User: The target is the FAD assembly factor SdhE from Phenylobacterium.

Target sequence: MIIDEARLKKLKFRAWRRGFREADLILGPFADRHVQGFTAAELDFFEDLLEQPDHDLYNWIIGRTPTPPEFDGEIMNRIKQFRFEAHEARGDDHGG

Starting nanobody: QVQLVESGGGLVQAGGSLRLACIASGRTDSIYLMAWFRQAPGKEREFVAAIHLRDGSTYYGESVKGRFTISRDNAKNTVYLQMNRLKPEDTAVYFCAAANFGSPRPSRPSRYNFWGQGTQVTVSS

Structure prediction before any mutation:
């Protein structure tokens, strides 16, 4: 009940080791920063998300294809914002 | 912070109909998935129906498919459960649930962040 450390460690590992570098560089750092603070429902969502094919998941995150309703919502929005902020930090920082 | 309030429960004879409503308040624009679950005494909570609010797609538990209909009124932040051809085994406390993200497995209670207090439905034989 109290200790989910093995689950969290497994989720972080899966986020880093998907075998698709572009997605690893978003999902790995996102998991490292945020997954400790997730509620049980958020952890379940993230686990379901990480089971998706890498190219589909990446295309949803970057907006190339629409996020399906099953994976839309607050966590996906936070991942998209995380990617946007990381991209902005590379020196492309004007607002508009 | 989302609050859910169920209404419409009560006593009904077998074969009858009842319509439950779940009204959401608070940060309702953050809700992506709403569902009904039910729990009879001594039993585990059972999935009844769910709806993704963005596209209206619906899901039903096998025991209610064809008899119950979930629907939404996004302008009123309300989800309804129309229950037809009620049976005594439908007797339970019915709970509304919501999540601020979707799910490919909406039948699992662990997918939901917010829960109502429940409304009693009693179907007499």
């Amino acid at each position: 009940m109290i200790i989910d450390e093995a689950r969290l460690k497994k989720l972080k590992f899966r986020a880093w080791r998907r075998g698709f570098r572009e997605a690893d560089l978003i999902l790995g750092p996102f998991a490292d920063r945020h997954v400790q603070g997730f509620t049980a429902a958020e952890l379940d969502f993230f686990e379901d998300l990480l089971e998706q094919p890498d190219h589909d998941l990446y295309n949803w995150i970057i907006g190339r294809t629409p996020t399906p309703p099953e994976f839309d919502g607050e966590i996906m929005n936070r991942i998209k914002q995380f990617r946007f902020e990381a991209h902005e930090a590379r020196g492309d920082d004007h607002g508009g | 912070q989302v609050q859910l309030v169920e209404s419409g429960g009560g006593l009904v004879q077998a074969g009858g109909s009842l319509r439950l409503a779940c009204i959401a308040s608070g940060r309702t624009d953050s809700i992506y998935l709403m569902a009904w679950f039910r729990q009879a005494p001594g039993k585990e909570r059972e999935f009844v129906a769910a709806i993704h609010l963005r596209d209206g797609s619906t899901y039903y538990g096998e025991s209610v498919k064809g008899r119950f209909t979930i629907s939404r009124d996004n302008a009123k932040n309300t989800v309804y459960l129309q229950m037809n051809r009620l049976k005594p085994e439908d007797t339970a406390v019915y709970f509304c649930a919501a999540a601020n993200f979707g799910s490919p497995r909406p039948s699992r209670p662990s997918r939901y962040n917010f829960w109502g207090q429940g409304t009693q439905v009693t179907v007499s034989s």

Expert: All structures and binding effects discussed here are computed predictions, not measurements.

User: Numbering each chain sequentially, what happens when the nanobody's CDR3 gets R to I at position 105 and S to W at position 110?

Expert: The pair is predicted to diminish binding sharply. In the starting design, R105 forms a salt bridge with the target's D48, and S110 hydrogen-bonds to its D44. The candidate has no reliable placement on the target. Hydrophobic side chains probably suit these acidic partners poorly, though either substitution could be responsible.

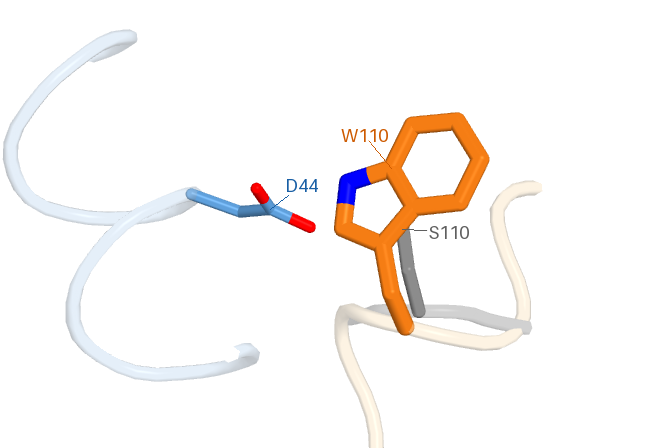
S to W at position 110 near the target's D44, overlaid on the earlier pose, with the old side chain gray, the new one orange and target residues blue. Dashes in these pictures mark polar contacts in a single prediction; a bond that most other predictions lack is treated as absent in the text.

User: What about Y to L at position 32 with Y to P at position 112?

Expert: This is expected to be a much weaker binder. The nanobody's Y32, in CDR1, rests against the target's loop residues D72 and G73, while Y112 in CDR3 only grazes the target's A41. No convincing complex emerges. Leucine lacks the flat ring, and proline may distort CDR3.

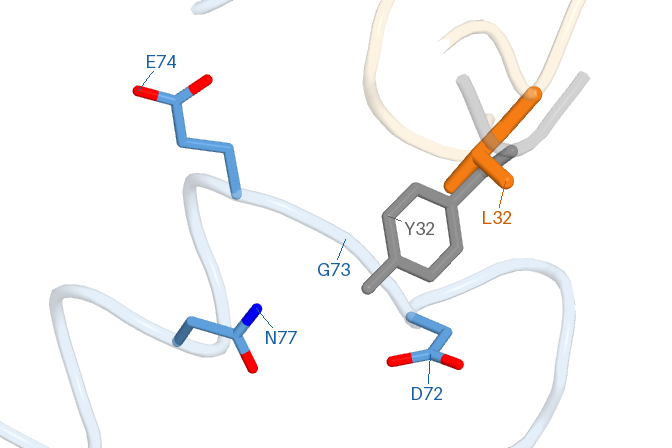
Y to L at position 32, with the target's D72, G73, E74 and N77.

User: And Y to E at position 32, alone?

Expert: It is expected to hurt badly. The ring that lies on the target's D72 and G73 is gone, and the binding position becomes uncertain. Glutamate probably both covers that surface poorly and repels the nearby acids.

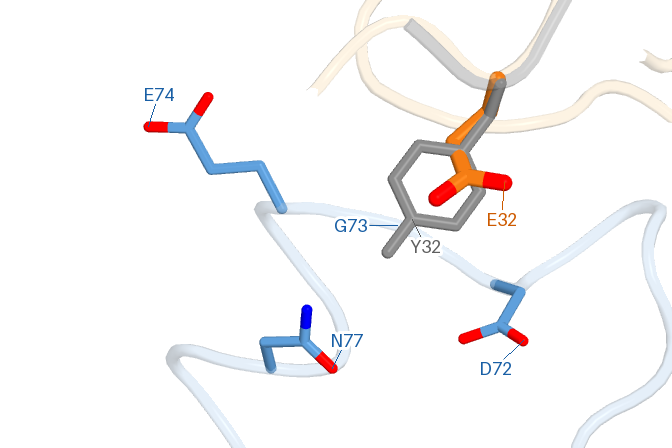
Y to E at position 32, beside the target's D72, G73, E74 and N77.

User: How does G to F at position 102 fare with P to V at position 104?

Expert: The modelled interface deteriorates severely. In CDR3, G102 makes a backbone-to-backbone hydrogen bond with the target's D72, and P104 nestles against the target's D48, E70 and F71. The candidate finds no dependable fit. Phenylalanine may crowd the backbone pairing, and valine gives up proline's rigidity.

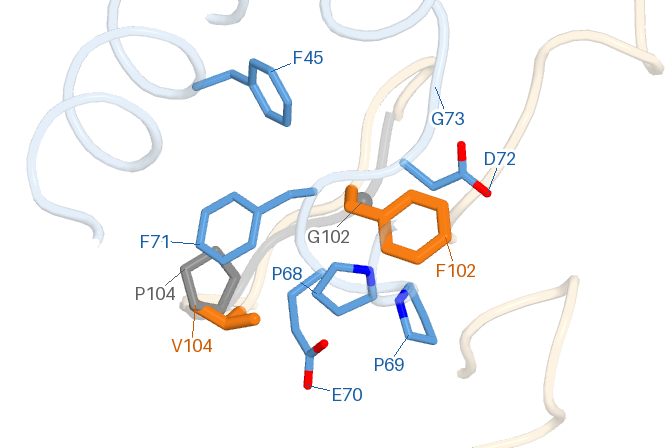
G to F at position 102 and P to V at position 104, overlaid on the earlier pose, with the target's F45 and P68 through G73.

User: Suppose we combine Y to N at position 32 and S to E at position 103.

Expert: That is predicted to impair binding greatly, leaving no trustworthy arrangement. The nanobody loses its ring against the target's D72 and G73. Its S103 pairs backbones with the target's E70, so a glutamate there may also bring like charges together.

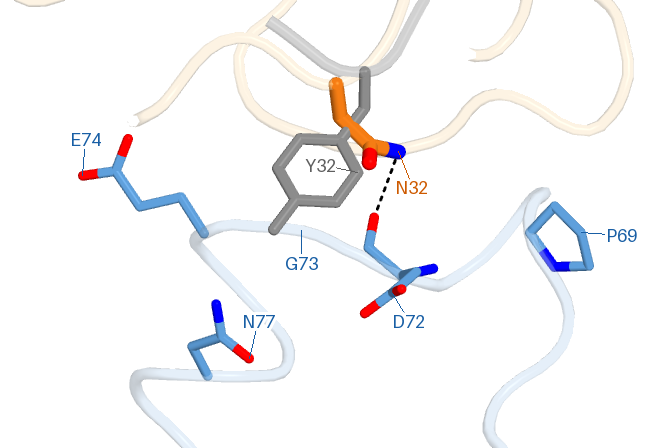
Y to N at position 32, with the target's P69, D72, G73, E74 and N77.

User: What comes of H to R at position 52 plus F to I at position 101?

Expert: A far weaker binder is expected. H52 in CDR2 leans on the target's P69 and E70, and F101 in CDR3 sits among the target's A41, E42, F45, G73 and I75. With both rings replaced, the nanobody cannot be placed reliably. Isoleucine may fill that partly hydrophobic patch less well, but its effect cannot be separated from arginine's.

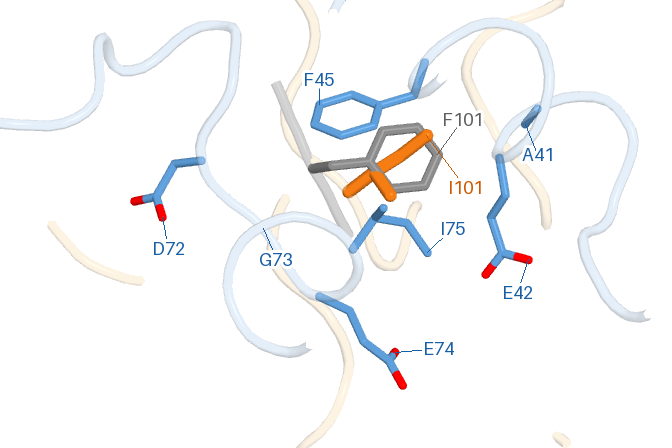
F to I at position 101, among the target's A41, E42, F45 and D72 through I75.

User: What about S to D at position 107 with N to D at position 113?

Expert: These CDR3 substitutions are predicted to boost binding, and the candidate becomes the running best. Position 107 has no consistent target contact before or after. The nanobody's N113 only brushes the target's T39 and A41, whereas D113 rests against T39 and hydrogen-bonds to it, despite the like charge of the target's E42 nearby. The nanobody's R27 also gains a salt bridge with the target's E74. These new contacts plausibly explain the gain, though neither substitution can take sole credit.

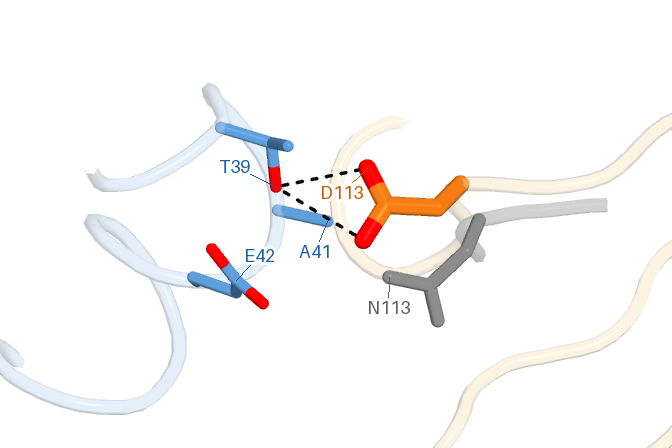
N to D at position 113, with the target's T39, A41 and E42.

User: On that background, what do D to E at position 55 and S to E at position 103 do?

Expert: They are expected to hurt considerably. D55 in CDR2 touches the target's P69, and the nanobody's S103 bonds to the backbone of the target's E70. The candidate has no well-defined docking position. Both glutamates would reach toward an acidic loop, so repulsion is a reasonable guess.

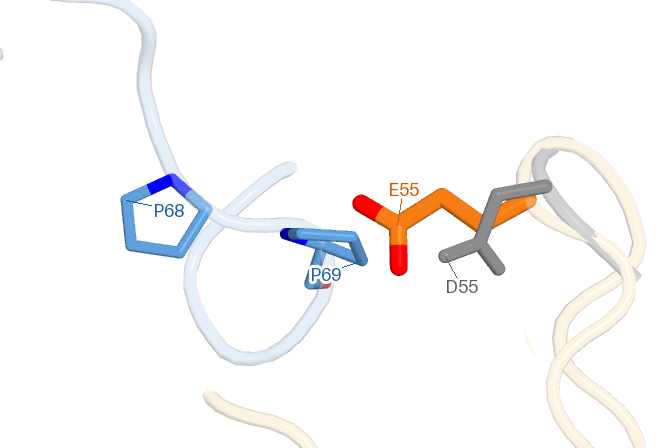
D to E at position 55, overlaid on the earlier pose, near the target's P68 and P69.

User: And just G to V at position 102?

Expert: Binding is predicted to diminish steeply. The nanobody's G102 hydrogen-bonds to the backbone of the target's D72, but with valine no credible complex forms. This close approach probably needs glycine's small size or its freedom to bend.

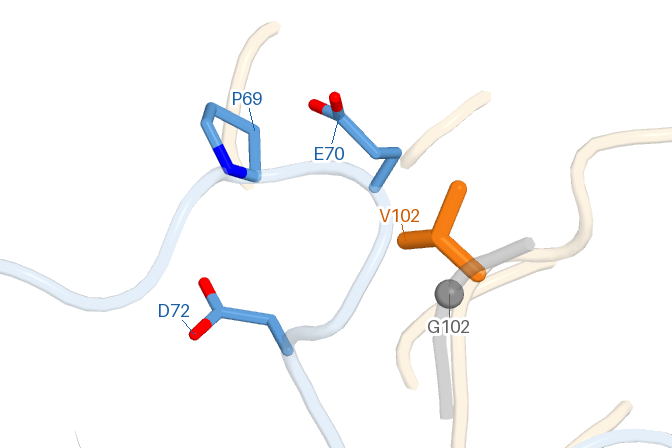
G to V at position 102, with the target's P69, E70 and D72.

User: How about S to I at position 103?

Expert: The modelled interface deteriorates markedly. The nanobody's I103 keeps the backbone hydrogen bond to the target's E70, but contacts vanish elsewhere: R27 and R54 lose their salt bridges to the target's E74 and D72, respectively, and H52 leaves the target's E70. A side chain larger than serine may shift how the nanobody sits.

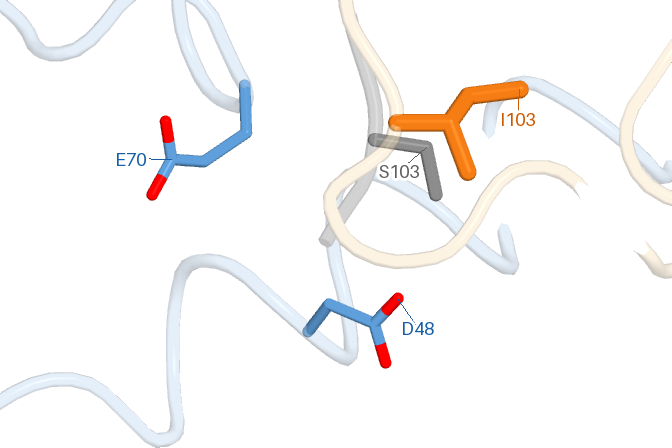
S to I at position 103, beside the target's D48 and E70.

User: What does F to L at position 101 do?

Expert: It is predicted to impair binding substantially. Like phenylalanine, leucine touches the target's E42, F45 and I75, but it gives up A41 and adds G73 and E74. The nanobody also loses R27's salt bridge with the target's E74 and D113's contacts with the target's T39. Hydrophobicity alone seems insufficient, and the ring's shape may set the register for other contacts.

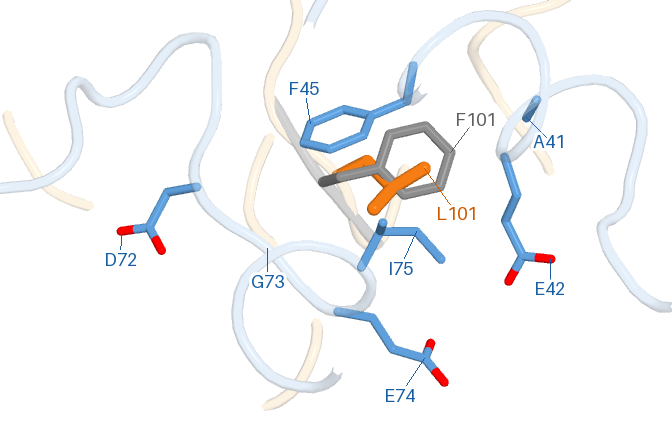
F to L at position 101, among the target's A41, E42, F45 and D72 through I75.

User: Consider G to T at position 102 with Y to F at position 112.

Expert: This candidate is expected to be a much weaker binder, with no settled position on the target. The nanobody's Y112, which skims the target's A41, loses only a hydroxyl. Threonine is the likelier cause, since it is branched like valine and replaces the glycine that pairs with the target's D72.

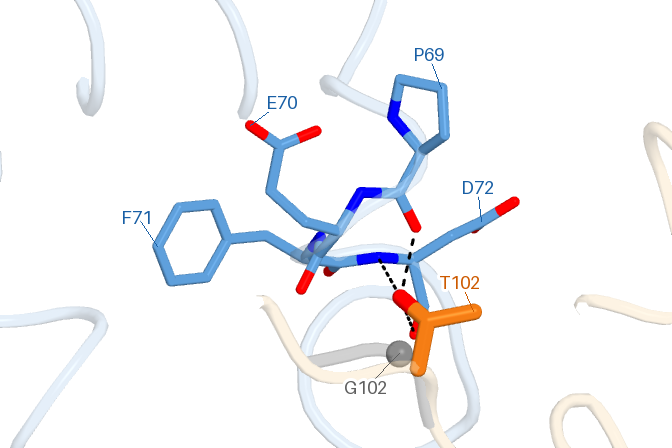
G to T at position 102, with the target's P69, E70, F71 and D72.

User: What about R to V at position 111 with D to N at position 113?

Expert: Together they are expected to hurt a great deal. R111 in CDR3 lies against the target's D44 and forms salt bridges with D44 and D48, which valine cannot do. Restoring the nanobody's N113 also loses the hydrogen bond to the target's T39, and both replacements merely graze the target's A41. The nanobody's F101 gains contact with the target's G73, but R27 loses its salt bridge. Removing the positive charge facing the acidic helix probably contributes.

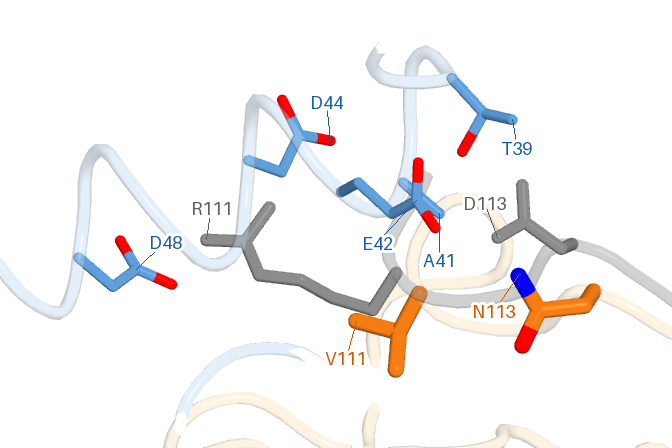
R to V at position 111 and D to N at position 113, with the target's T39, A41, E42, D44 and D48.

User: And D to S at position 55?

Expert: This is predicted to improve binding, and the substitution joins D107 and D113 in the running best. Serine touches the target's P69 just as aspartate does, so the contacts do not explain the gain. Shedding a negative charge near the target's E70 and D72 may ease repulsion.

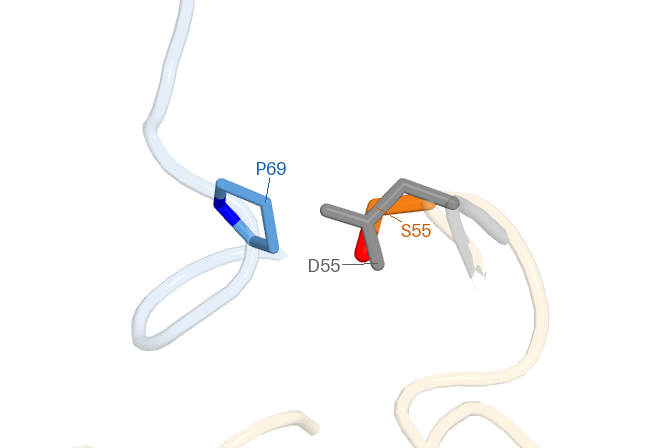
D to S at position 55, next to the target's P69.

User: From there, what follows from Y to R at position 32 and F to I at position 101?

Expert: The modelled interface deteriorates heavily, and the nanobody shifts. In the running best, Y32 lies on the target's D72 and G73 and hydrogen-bonds to N77, whereas R32 meets the target's D48. The nanobody's I101 stays by the target's F45 but trades A41, E42 and I75 for D48, E70 and F71. Its N100 loses both backbone pairing and other contact with the target's E74. The rings appear to anchor the original placement, although their shares cannot be separated here.

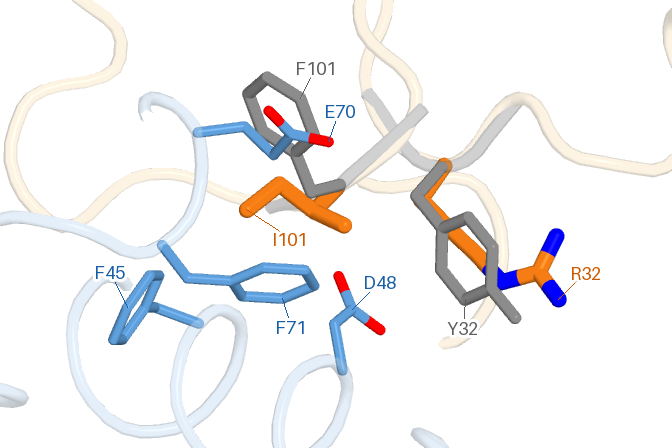
Y to R at position 32 and F to I at position 101, with the old binder overlaid on the new pose beside the target's F45, D48, E70 and F71.

User: What happens with R to Y at position 54 and Y to R at position 112?

Expert: Binding is predicted to diminish greatly, and no reliable complex results. R54 in CDR2 has no persistent target contact in the running best, and the nanobody's Y112 only brushes the target's A41, so direct contacts explain little. R54 may offer general attraction to the acidic surface, or Y112 may support the shape of CDR3.

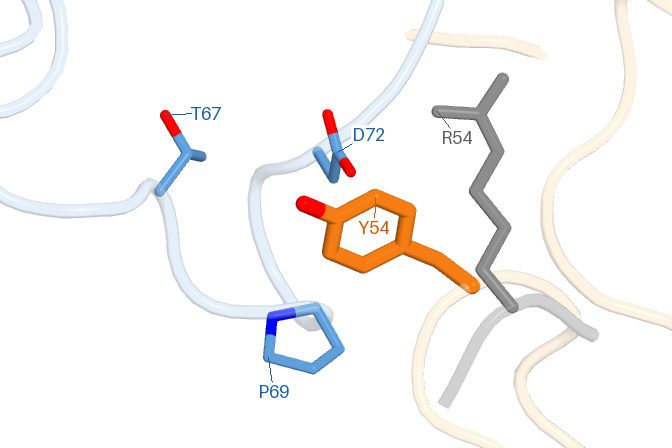
R to Y at position 54, overlaid on the earlier pose, with the target's T67, P69 and D72.

User: And D to H at position 113?

Expert: It is expected to hurt severely. Histidine rests on the target's A41 instead of hydrogen-bonding to T39, and the nanobody's F101 picks up the target's G73. Asparagine also misses that hydrogen bond, which suggests that aspartate's short carboxylate suits T39 well enough to offset repulsion from the target's E42.

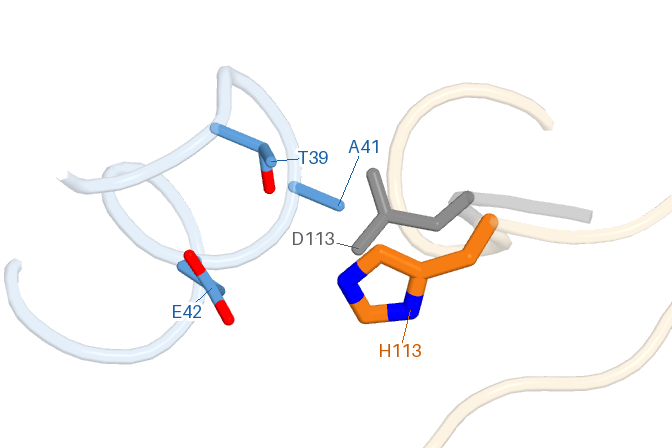
D to H at position 113, with the target's T39, A41 and E42.

User: Which design is best overall, and what does this target want from a binder?

Expert: The best carries D to S at position 55, S to D at position 107 and N to D at position 113. It is expected to be a far stronger binder than the start, though its modelled interface is only moderately certain.

Final sequence: QVQLVESGGGLVQAGGSLRLACIASGRTDSIYLMAWFRQAPGKEREFVAAIHLRSGSTYYGESVKGRFTISRDNAKNTVYLQMNRLKPEDTAVYFCAAANFGSPRPDRPSRYDFWGQGTQVTVSS

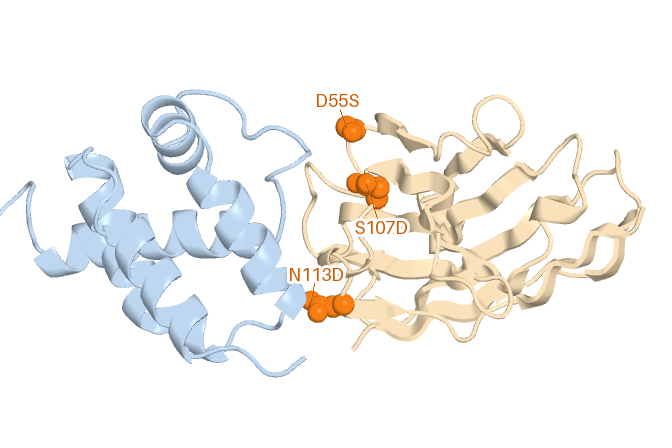
The whole final complex, with the target pale blue, the nanobody pale orange and side chains that differ from the start as orange spheres.

The predictions favor a CDR3 whose backbone runs along the target's E70, D72 and E74, bonded through the nanobody's S103, G102 and N100. That stretch appears to need glycine at 102 and a small serine at 103. They also favor aromatic anchors: F101 against the target's A41, E42, F45 and I75, and Y32 over the target's D72 and G73.

Around this core, the favored design has R111 facing the target's D44 and D48, R27 reaching its E74, D113 bonding to its T39, and a small neutral residue at 55 beside its P69. The nanobody's H52, R54, P104, R105, S110, R111 and Y112 look worth keeping, although they are changed only in pairs, and D107's own contribution is unknown.

The predictions argue against replacing the aromatic anchors, enlarging positions 102 and 103, or adding acids beside the target's acidic loop. On this acidic surface, negative charge seems best placed where it has a specific partner, as D113 does.